Q: A tryptophan sits in a loop of the target, a DUF4240 domain-containing protein from Pseudomonadota, at the site this nanobody faces.

The target is: MKENEFWGIIDRSNDQDDFEKEILEYLCTLSTNSIIQFQNEFLSVMSCAHQFRLLEANFIISSYVSDDVFYSFRAWLISKGSEKYSKALEDPETIAEWLKTDEVENIYYSKISQLAETAFLANGENADNFFESIIYPEDPRMVIKWPESKEEFRRKYPKLVSKYWNQKLINELH

The starting nanobody is: QVQLQESGGGLVQAGGSLRLSCAASGNTFSVDPMGWYRQAPGKEREFVAAIQFFGDTKYADSVKGRFTISRDNAKNTVYLQMNSLKPEDTAVYYCASIRLGYWGQGTQVTVSS

This is the structural model for those sequences.
């Protein structure tokens, strides 16, 4: 499966509340080999988004990051379609143009990274065959040099900081 | 998965000092606010100090002026400098990643009179 075919699948359902269900239903109609190729392309696109500028954007939007948080953020960004994904890679400030503040929590509910495995197993295959067939790309090395203040973040990402910045100290764990 | 490891606890006489450390591993780019909490025998866990990634701090009233929280972001390490220690400071001290919700194992601090 080529990248344009991958995006063709993502983009056909991108504007609906249940678009992940529609993608899953479509993947269930594919051969097990095509499902594997979809996952390989998803991981390739994930690796391309492994960039410090997107990690900085994730921090501003969500107030916290970890390896797992950043993985979920990038997966969610892919789920928003090729245009939004491509623009965000060029300039993370473009995320502020369409992401509503009351939708920020929805980032971490996306199942997009799990849909291919779900479809593969629904075809009567076992999980070992799925994972043995997946090609895991090496993530690009990031130079991690965090801005040292809100003002440095604001100068670099004025739209994101204006819209999402919420770094209050809390003394209670949840 | 973030892992937190406290160190620097021990036995000290009243009026003495200790420096606690908390090293984070398993996530090299965490910018989470970090905190110290303590639990004395028979008491509920209580807040001691917190530090934002950018250095803003918050202290419990009982430790203000005696304890100093700091962080070295390059090392993913948080410190608690404890001065003018009192027997009431005797507790297990826990490091925490506040927004992510991870806890360390705890380190014992005992202040003898």
């Amino acid at each position: 499966m080529k990248e344009n075919e991958f995006w063709g699948i993502i983009d056909r359902s991108n504007d609906q509340d249940d678009f992940e269900k529609e993608i899953l239903e479509y993947l269930c109609t594919l051969s097990t080999n095509s499902i594997i190729q979809f996952q390989n392309e998803f991981l390739s696109v994930m690796s391309c988004a492994h960039q410090f500028r997107l990690l900085e954007a994730n921090f501003i939007i969500s107030s916290y990051v970890s390896d797992d948080v950043f993985y979920s953020f990038r997966a969610w960004l892919i789920s928003k379609g090729s245009e939004k994904y491509s623009k965000a890679l060029e300039d993370p400030e473009t995320i502020a143009e369409w992401l509503k503040t009351d939708e920020v929590e929805n980032i971490y509910y996306s199942k997009i990274s799990q849909l291919a495995e779900t479809a593969f197993l629904a075809n009567g295959e076992n999980a070992d065959n799925f994972f043995e067939s997946i090609i895991y790309p090496e993530d690009p090395r990031m130079v991690i040099k965090w801005p040292e203040s809100k003002e440095e973040f604001r100068r670099k990402y004025p739209k994101l900081v204006s819209k999402y910045w919420n770094q209050k100290l809390i003394n209670e764990l949840h | 998965q973030v892992q937190l490891q406290e160190s620097g606890g021990g036995l000290v006489q009243a009026g003495g000092s200790l420096r606690l450390s908390c090293a984070a591993s398993g996530n090299t780019f965490s910018v989470d606010p970090m905190g110290w909490y303590r639990q004395a025998p028979g008491k509920e866990r209580e807040f001691v100090a917190a530090i934002q990634f950018f250095g803003d701090t918050k202290y419990a009233d009982s430790v203000k002026g005696r304890f100093t929280i700091s962080r070295d972001n390059a090392k993913n390490t948080v410190y608690l400098q404890m001065n003018s220690l009192k027997p009431e400071d005797t507790a297990v001290y826990y490091c925490a990643s506040i927004r992510l919700g991870y806890w360390g194992q705890g380190t014992q601090v005992t202040v003898s009179s």

How should I read the effect of each swap?

A: Every structure and outcome comes from a model's assessment of a predicted interface, and none is confirmed by experiment. Numbering runs sequentially along each chain, without an antibody scheme. Each step alters the parent, the best binder so far.

Q: What comes of Asn27→Arg with Pro33→Glu, both in CDR1?

A: Asn27 rests against target Ser66, and Pro33 grazes target Leu169. The pair is a large predicted gain and becomes the parent. Glu33 packs against Leu169 and hydrogen-bonds to the target's Ile170 backbone, while binder Val31 gains a backbone bond with target Val65. Arg27 finds no lasting partner, so Glu33 seems the likelier contributor, though neither swap is isolated.

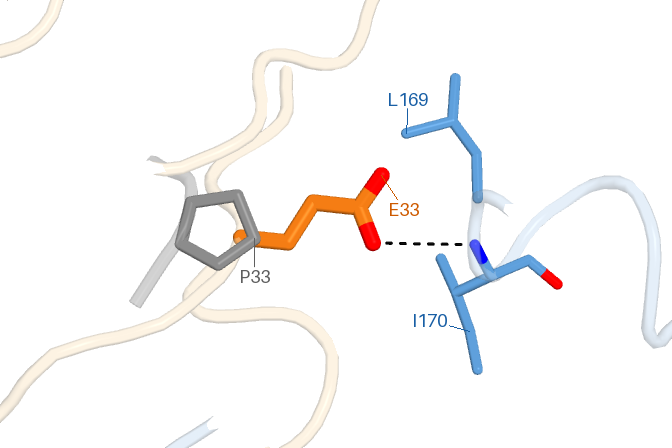
Pro33→Glu beside target Leu169 and Ile170, with the old side chain gray, the new one orange and target residues blue. The close-ups each come from a single predicted structure, whose polar contacts are dashed; the text goes by what most predictions agree on, which may be fewer bonds.

Q: And Arg99→Trp with Leu100→Lys, in CDR3?

A: Both old residues touch target Tyr64; Arg99 also bonds to the target's Lys168 backbone, and Leu100 meets its Ser66. The step is predicted to be strongly deleterious, so the parent stays. The model cannot place this binder reliably, leaving no new contacts to explain the loss.

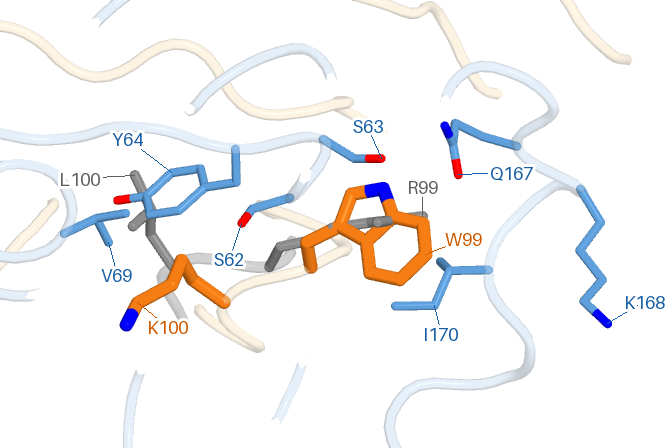
Arg99→Trp and Leu100→Lys near target Ser63, Tyr64 and Lys168.

Q: What about Arg27→Gln?

A: Arg27 has no stable contact with the target. The swap is predicted to be beneficial and is carried forward. Gln27 hydrogen-bonds to the backbones of target Asp67 and Asp68, and to the Asp68 side chain. This acidic spot apparently suits a well-placed amide better than a long, positive side chain.

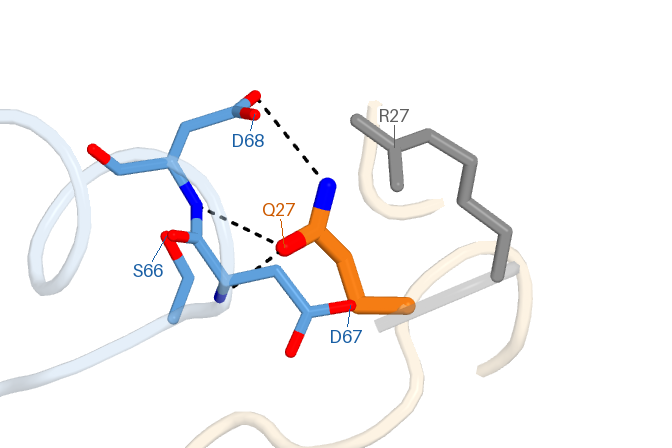
Arg27→Gln by target Ser66, Asp67 and Asp68, with the old binder laid onto the new pose.

Q: How does Phe29→Tyr fare with Gln52→Gly?

A: Phe29, in CDR1, nestles among target Leu55, Phe70, Met142 and Ile144. Gln52, in CDR2, only brushes the target around Leu169. The result is a predicted gain and the new parent. Tyr29 keeps the packing and adds a hydrogen bond to target His50. Binder Asp56 now meets target Leu169, perhaps because glycine makes room. Either swap could be responsible.

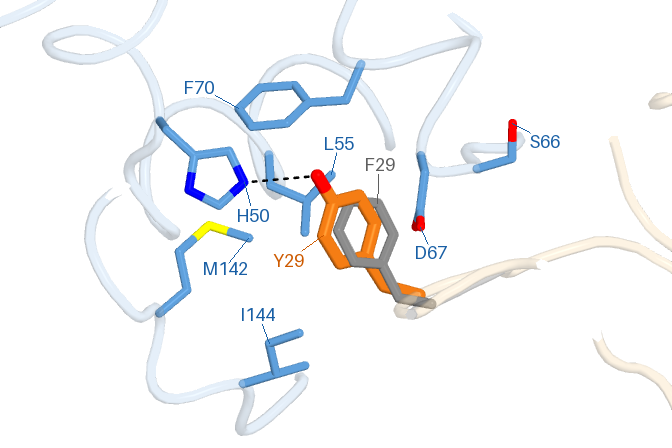
Phe29→Tyr among target His50, Leu55, Phe70, Met142 and Ile144.

Q: What do Phe53→Tyr and Phe54→Trp do in CDR2?

A: Phe53 leans on target Trp146, the loop tryptophan, and Phe54 on a target patch including Phe59, Phe153, Trp165 and Gln167. By the model, this variant is less likely to bind, and it is dropped. Tyr53 still meets Trp146, and Trp54 loses only Gln167. Added bulk or polarity may fit poorly, but the contacts explain little.

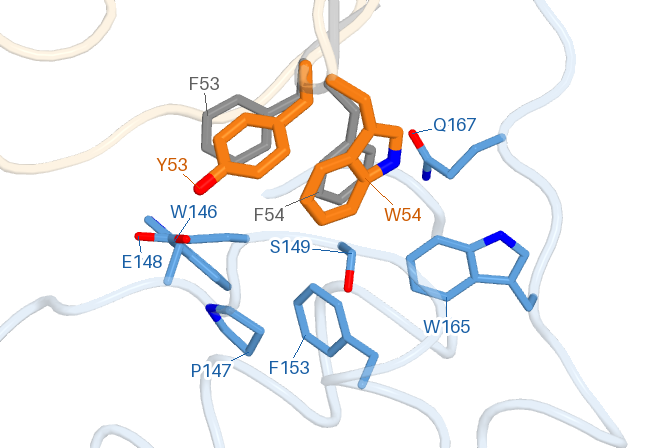
Phe53→Tyr and Phe54→Trp near target Trp146, Phe153 and Trp165.

Q: And Ser30→Thr, in CDR1?

A: Ser30 skims target Val65 and Ser66. The swap is predicted to be neutral, and the parent stands. Thr30 makes equally faint contact, so its extra methyl probably has little to do.

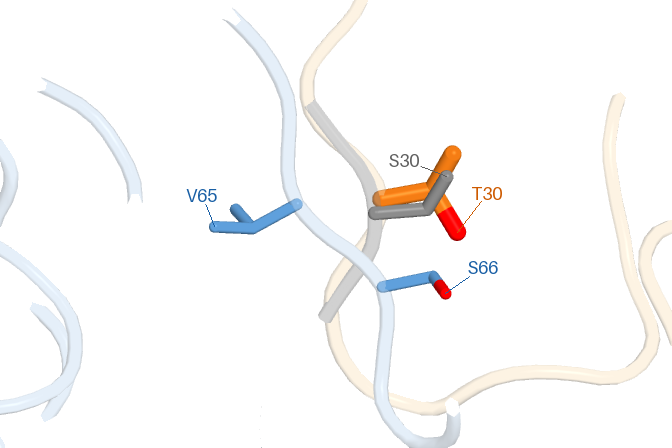
Ser30→Thr beside target Val65 and Ser66.

Q: What happens with Tyr29→Val and Leu100→Gly?

A: Tyr29 fills its hydrophobic pocket and bonds to target His50, while Leu100 lies against target Tyr64 and Ser66. The prediction is essentially unchanged, and neither swap is kept. Val29 touches target Leu55 and Val65 and retains the backbone bonds to Asp67, but loses His50 and much of the packing. Gly100 hardly reaches Tyr64. The contacts do not explain why these losses cost so little.

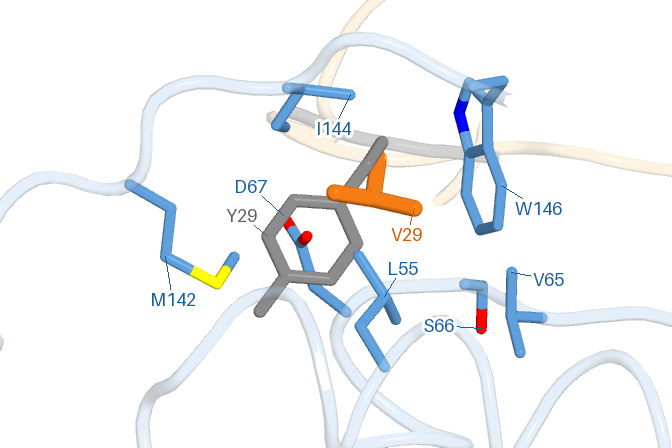
Tyr29→Val near target Leu55, Val65 and Asp67.

Q: What about Phe53→Leu alone?

A: Phe53's partner is target Trp146. This is a predicted loss, so phenylalanine stays. Leu53 contacts target Phe59 instead, and binder Phe54 loses its own contact there. A flat aromatic ring plausibly suits the tryptophan better than a branched chain does.

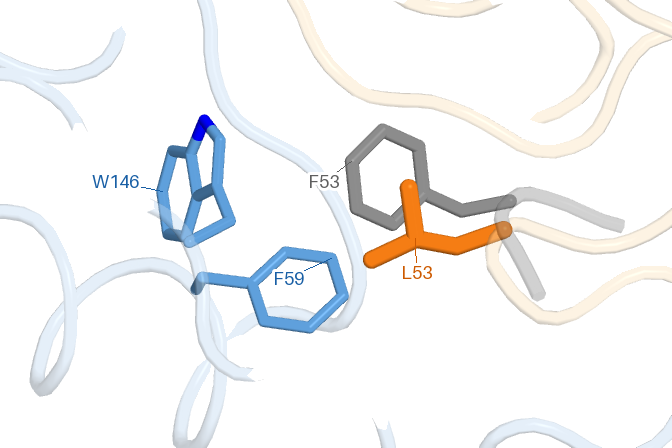
Phe53→Leu with target Phe59 and Trp146.

Q: And Tyr29→Ile with Asp56→Glu?

A: Tyr29 occupies the pocket by target His50, and Asp56, in CDR2, rests on target Leu169. The pair is predicted to be deleterious and is set aside. Ile29 keeps the backbone bonds but loses target His50, Phe70 and Met142, while Glu56 scarcely meets Leu169. Since valine is tolerated at 29 in another pairing, the longer acid may be the problem.

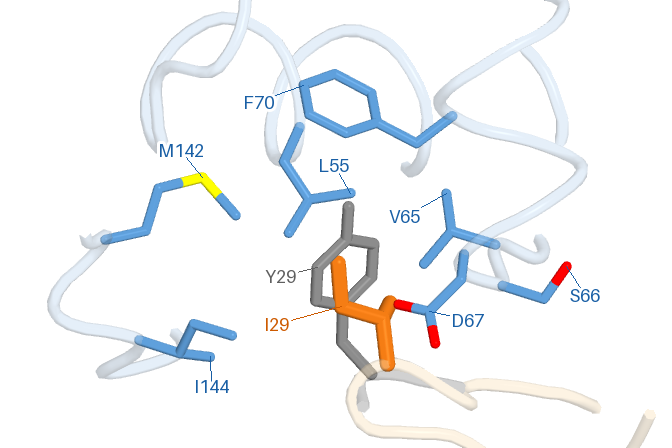
Tyr29→Ile among target Leu55, Val65, Phe70 and Ile144.

Q: How does Arg99→Ile turn out?

A: Arg99 lies along target Ser63, Tyr64 and Ile170 and bonds to the Lys168 backbone. The swap brings a large predicted loss and is discarded. Of those partners, Ile99 retains only Tyr64. Arginine's reach and hydrogen-bond donors probably let it bridge two target loops, which a short hydrocarbon cannot do.

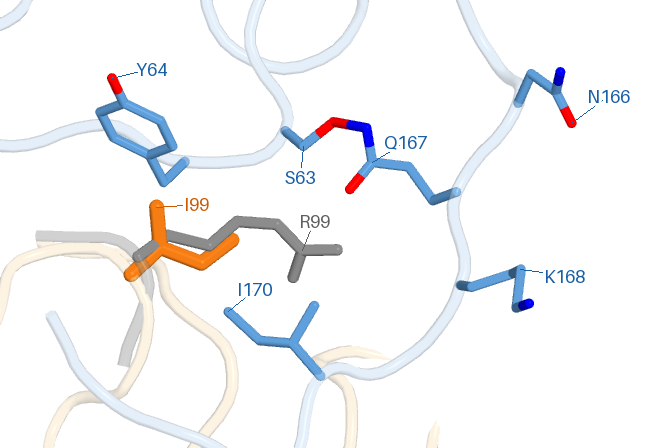
Arg99→Ile near target Ser63, Tyr64, Lys168 and Ile170.

Q: What follows from Val31→Ala with Asp56→Leu?

A: Val31, in CDR1, touches target Phe59, Val65 and Trp146, and Asp56 touches target Leu169. The model makes this variant far less likely to bind, so the parent remains. The binder shifts, and neither new residue holds a contact. Trimming valine may remove a hydrophobic anchor, but that cannot be separated from the change at 56.

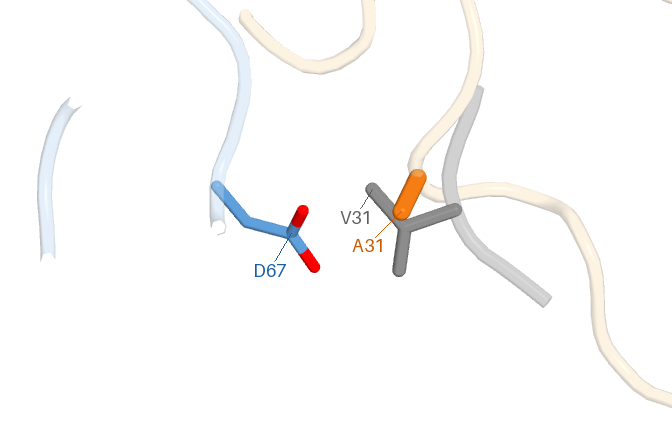
Val31→Ala with target Asp67, the old binder laid onto the new pose.

Q: And Asp32→Asn, in CDR1?

A: Asp32 sits against target Tyr64. The swap is predicted to be strongly deleterious and is not kept. Asn32 only grazes that ring, and binder Gln1 and Gln27 lose hydrogen bonds to target Asp68. The two side chains are similar in size, so the carboxylate may help hold the binder's loop in position.

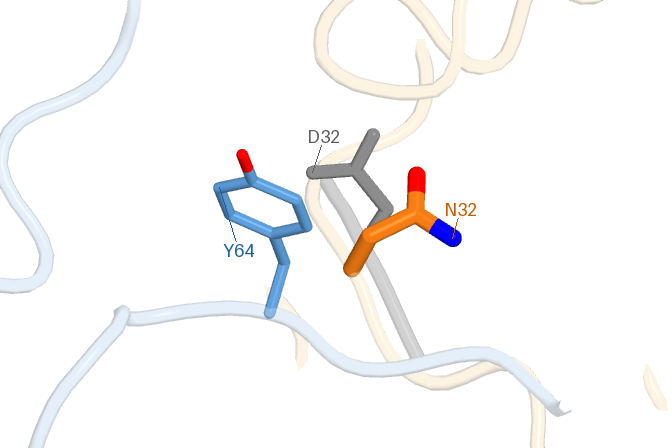
Asp32→Asn beside target Tyr64.

Q: What about Glu33→His with Asp56→Phe?

A: Both acids contact target Leu169, and Glu33 also packs against and bonds to target Ile170. The predicted loss is large, and the parent is retained. In a shifted pose, His33 keeps the Ile170 backbone bond but packs against target Leu173, while Phe56 makes only glancing contacts. The rings may fit poorly around Leu169, though either could be at fault.

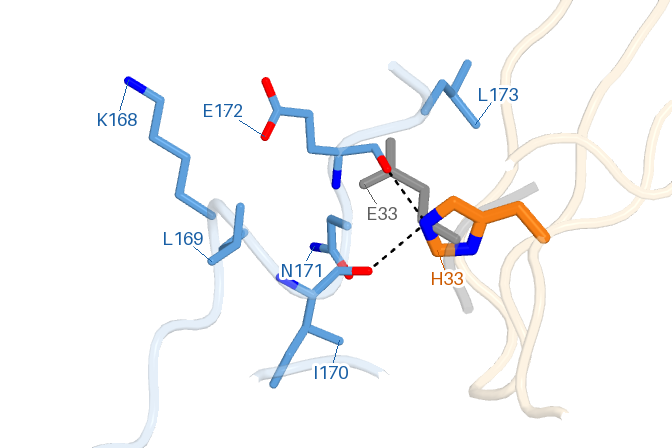
Glu33→His near target Leu169, Ile170 and Leu173.

Q: How do Tyr29→Phe and Phe54→Gly fare?

A: Tyr29 bonds to target His50 from its pocket, and Phe54 meets the target's aromatic Phe59, Phe153 and Trp165. This binder is much less likely to bind, by the model, and is dropped. No dependable pose emerges. Earlier parents accommodate Phe29, so suspicion falls on removing the ring at 54.

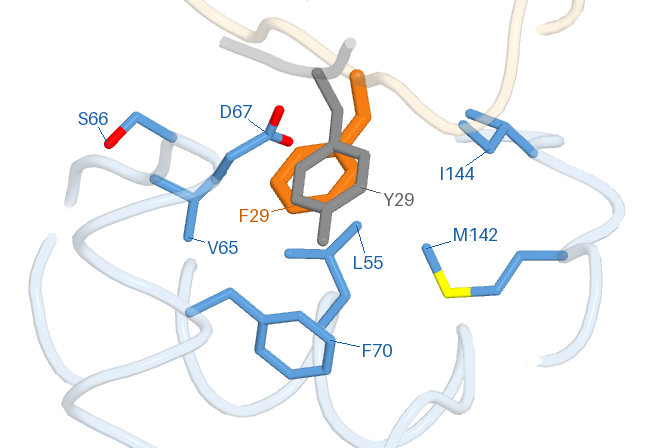
Tyr29→Phe among target Leu55, Phe70, Met142 and Ile144.

Q: And Gln27→Asn with Asp56→Lys?

A: Gln27 bonds to target Asp67 and Asp68, and Asp56 lies on target Leu169. The step is a large predicted loss, leaving the parent in place. The pose moves: Asn27 touches only target Ser66, Lys56 meets target Leu173 and His174, and binder Glu33 loses its contacts. The shorter amide may lack reach, or the charge reversal may displace the binder.

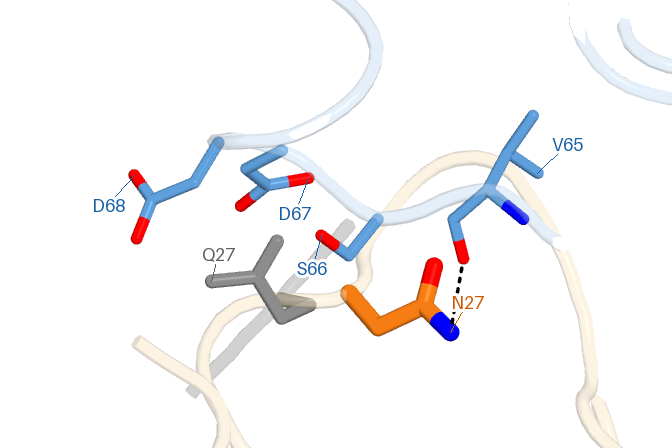
Gln27→Asn by target Ser66, Asp67 and Asp68.

Q: Which design comes out best overall?

A: The one carrying Asn27→Gln, Phe29→Tyr, Pro33→Glu and Gln52→Gly, a large predicted gain over the start with a confidently modelled interface.

Its sequence is: QVQLQESGGGLVQAGGSLRLSCAASGQTYSVDEMGWYRQAPGKEREFVAAIGFFGDTKYADSVKGRFTISRDNAKNTVYLQMNSLKPEDTAVYYCASIRLGYWGQGTQVTVSS

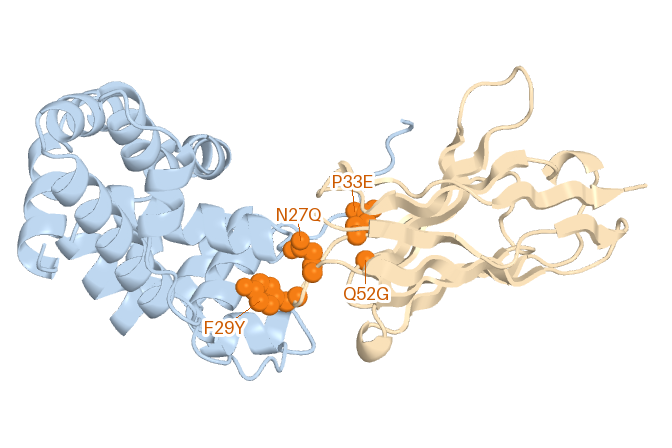
The whole final complex, with the target pale blue, the binder pale orange and side chains that differ from the start as orange spheres.

Q: So what does this target want from a binder?

A: The predictions favor polar side chains that reach the target's backbone: Gln27 at target Asp67 and Asp68, Arg99 at Lys168, and probably Glu33 at Ile170. They also favor binder Asp32 against target Tyr64, and binder Phe53 against Trp146. Paired swaps suggest keeping the binder's Val31 and Phe54 for hydrophobic packing, along with the short Asp56. Tyr29 suits its pocket, though a ring there appears dispensable, and position 30 accepts serine or threonine.

The model argues against replacing Arg99 with a hydrophobic residue, neutralizing Asp32, or shrinking or enlarging the CDR2 phenylalanines. Larger residues at 56 also accompany predicted losses, though always alongside another swap.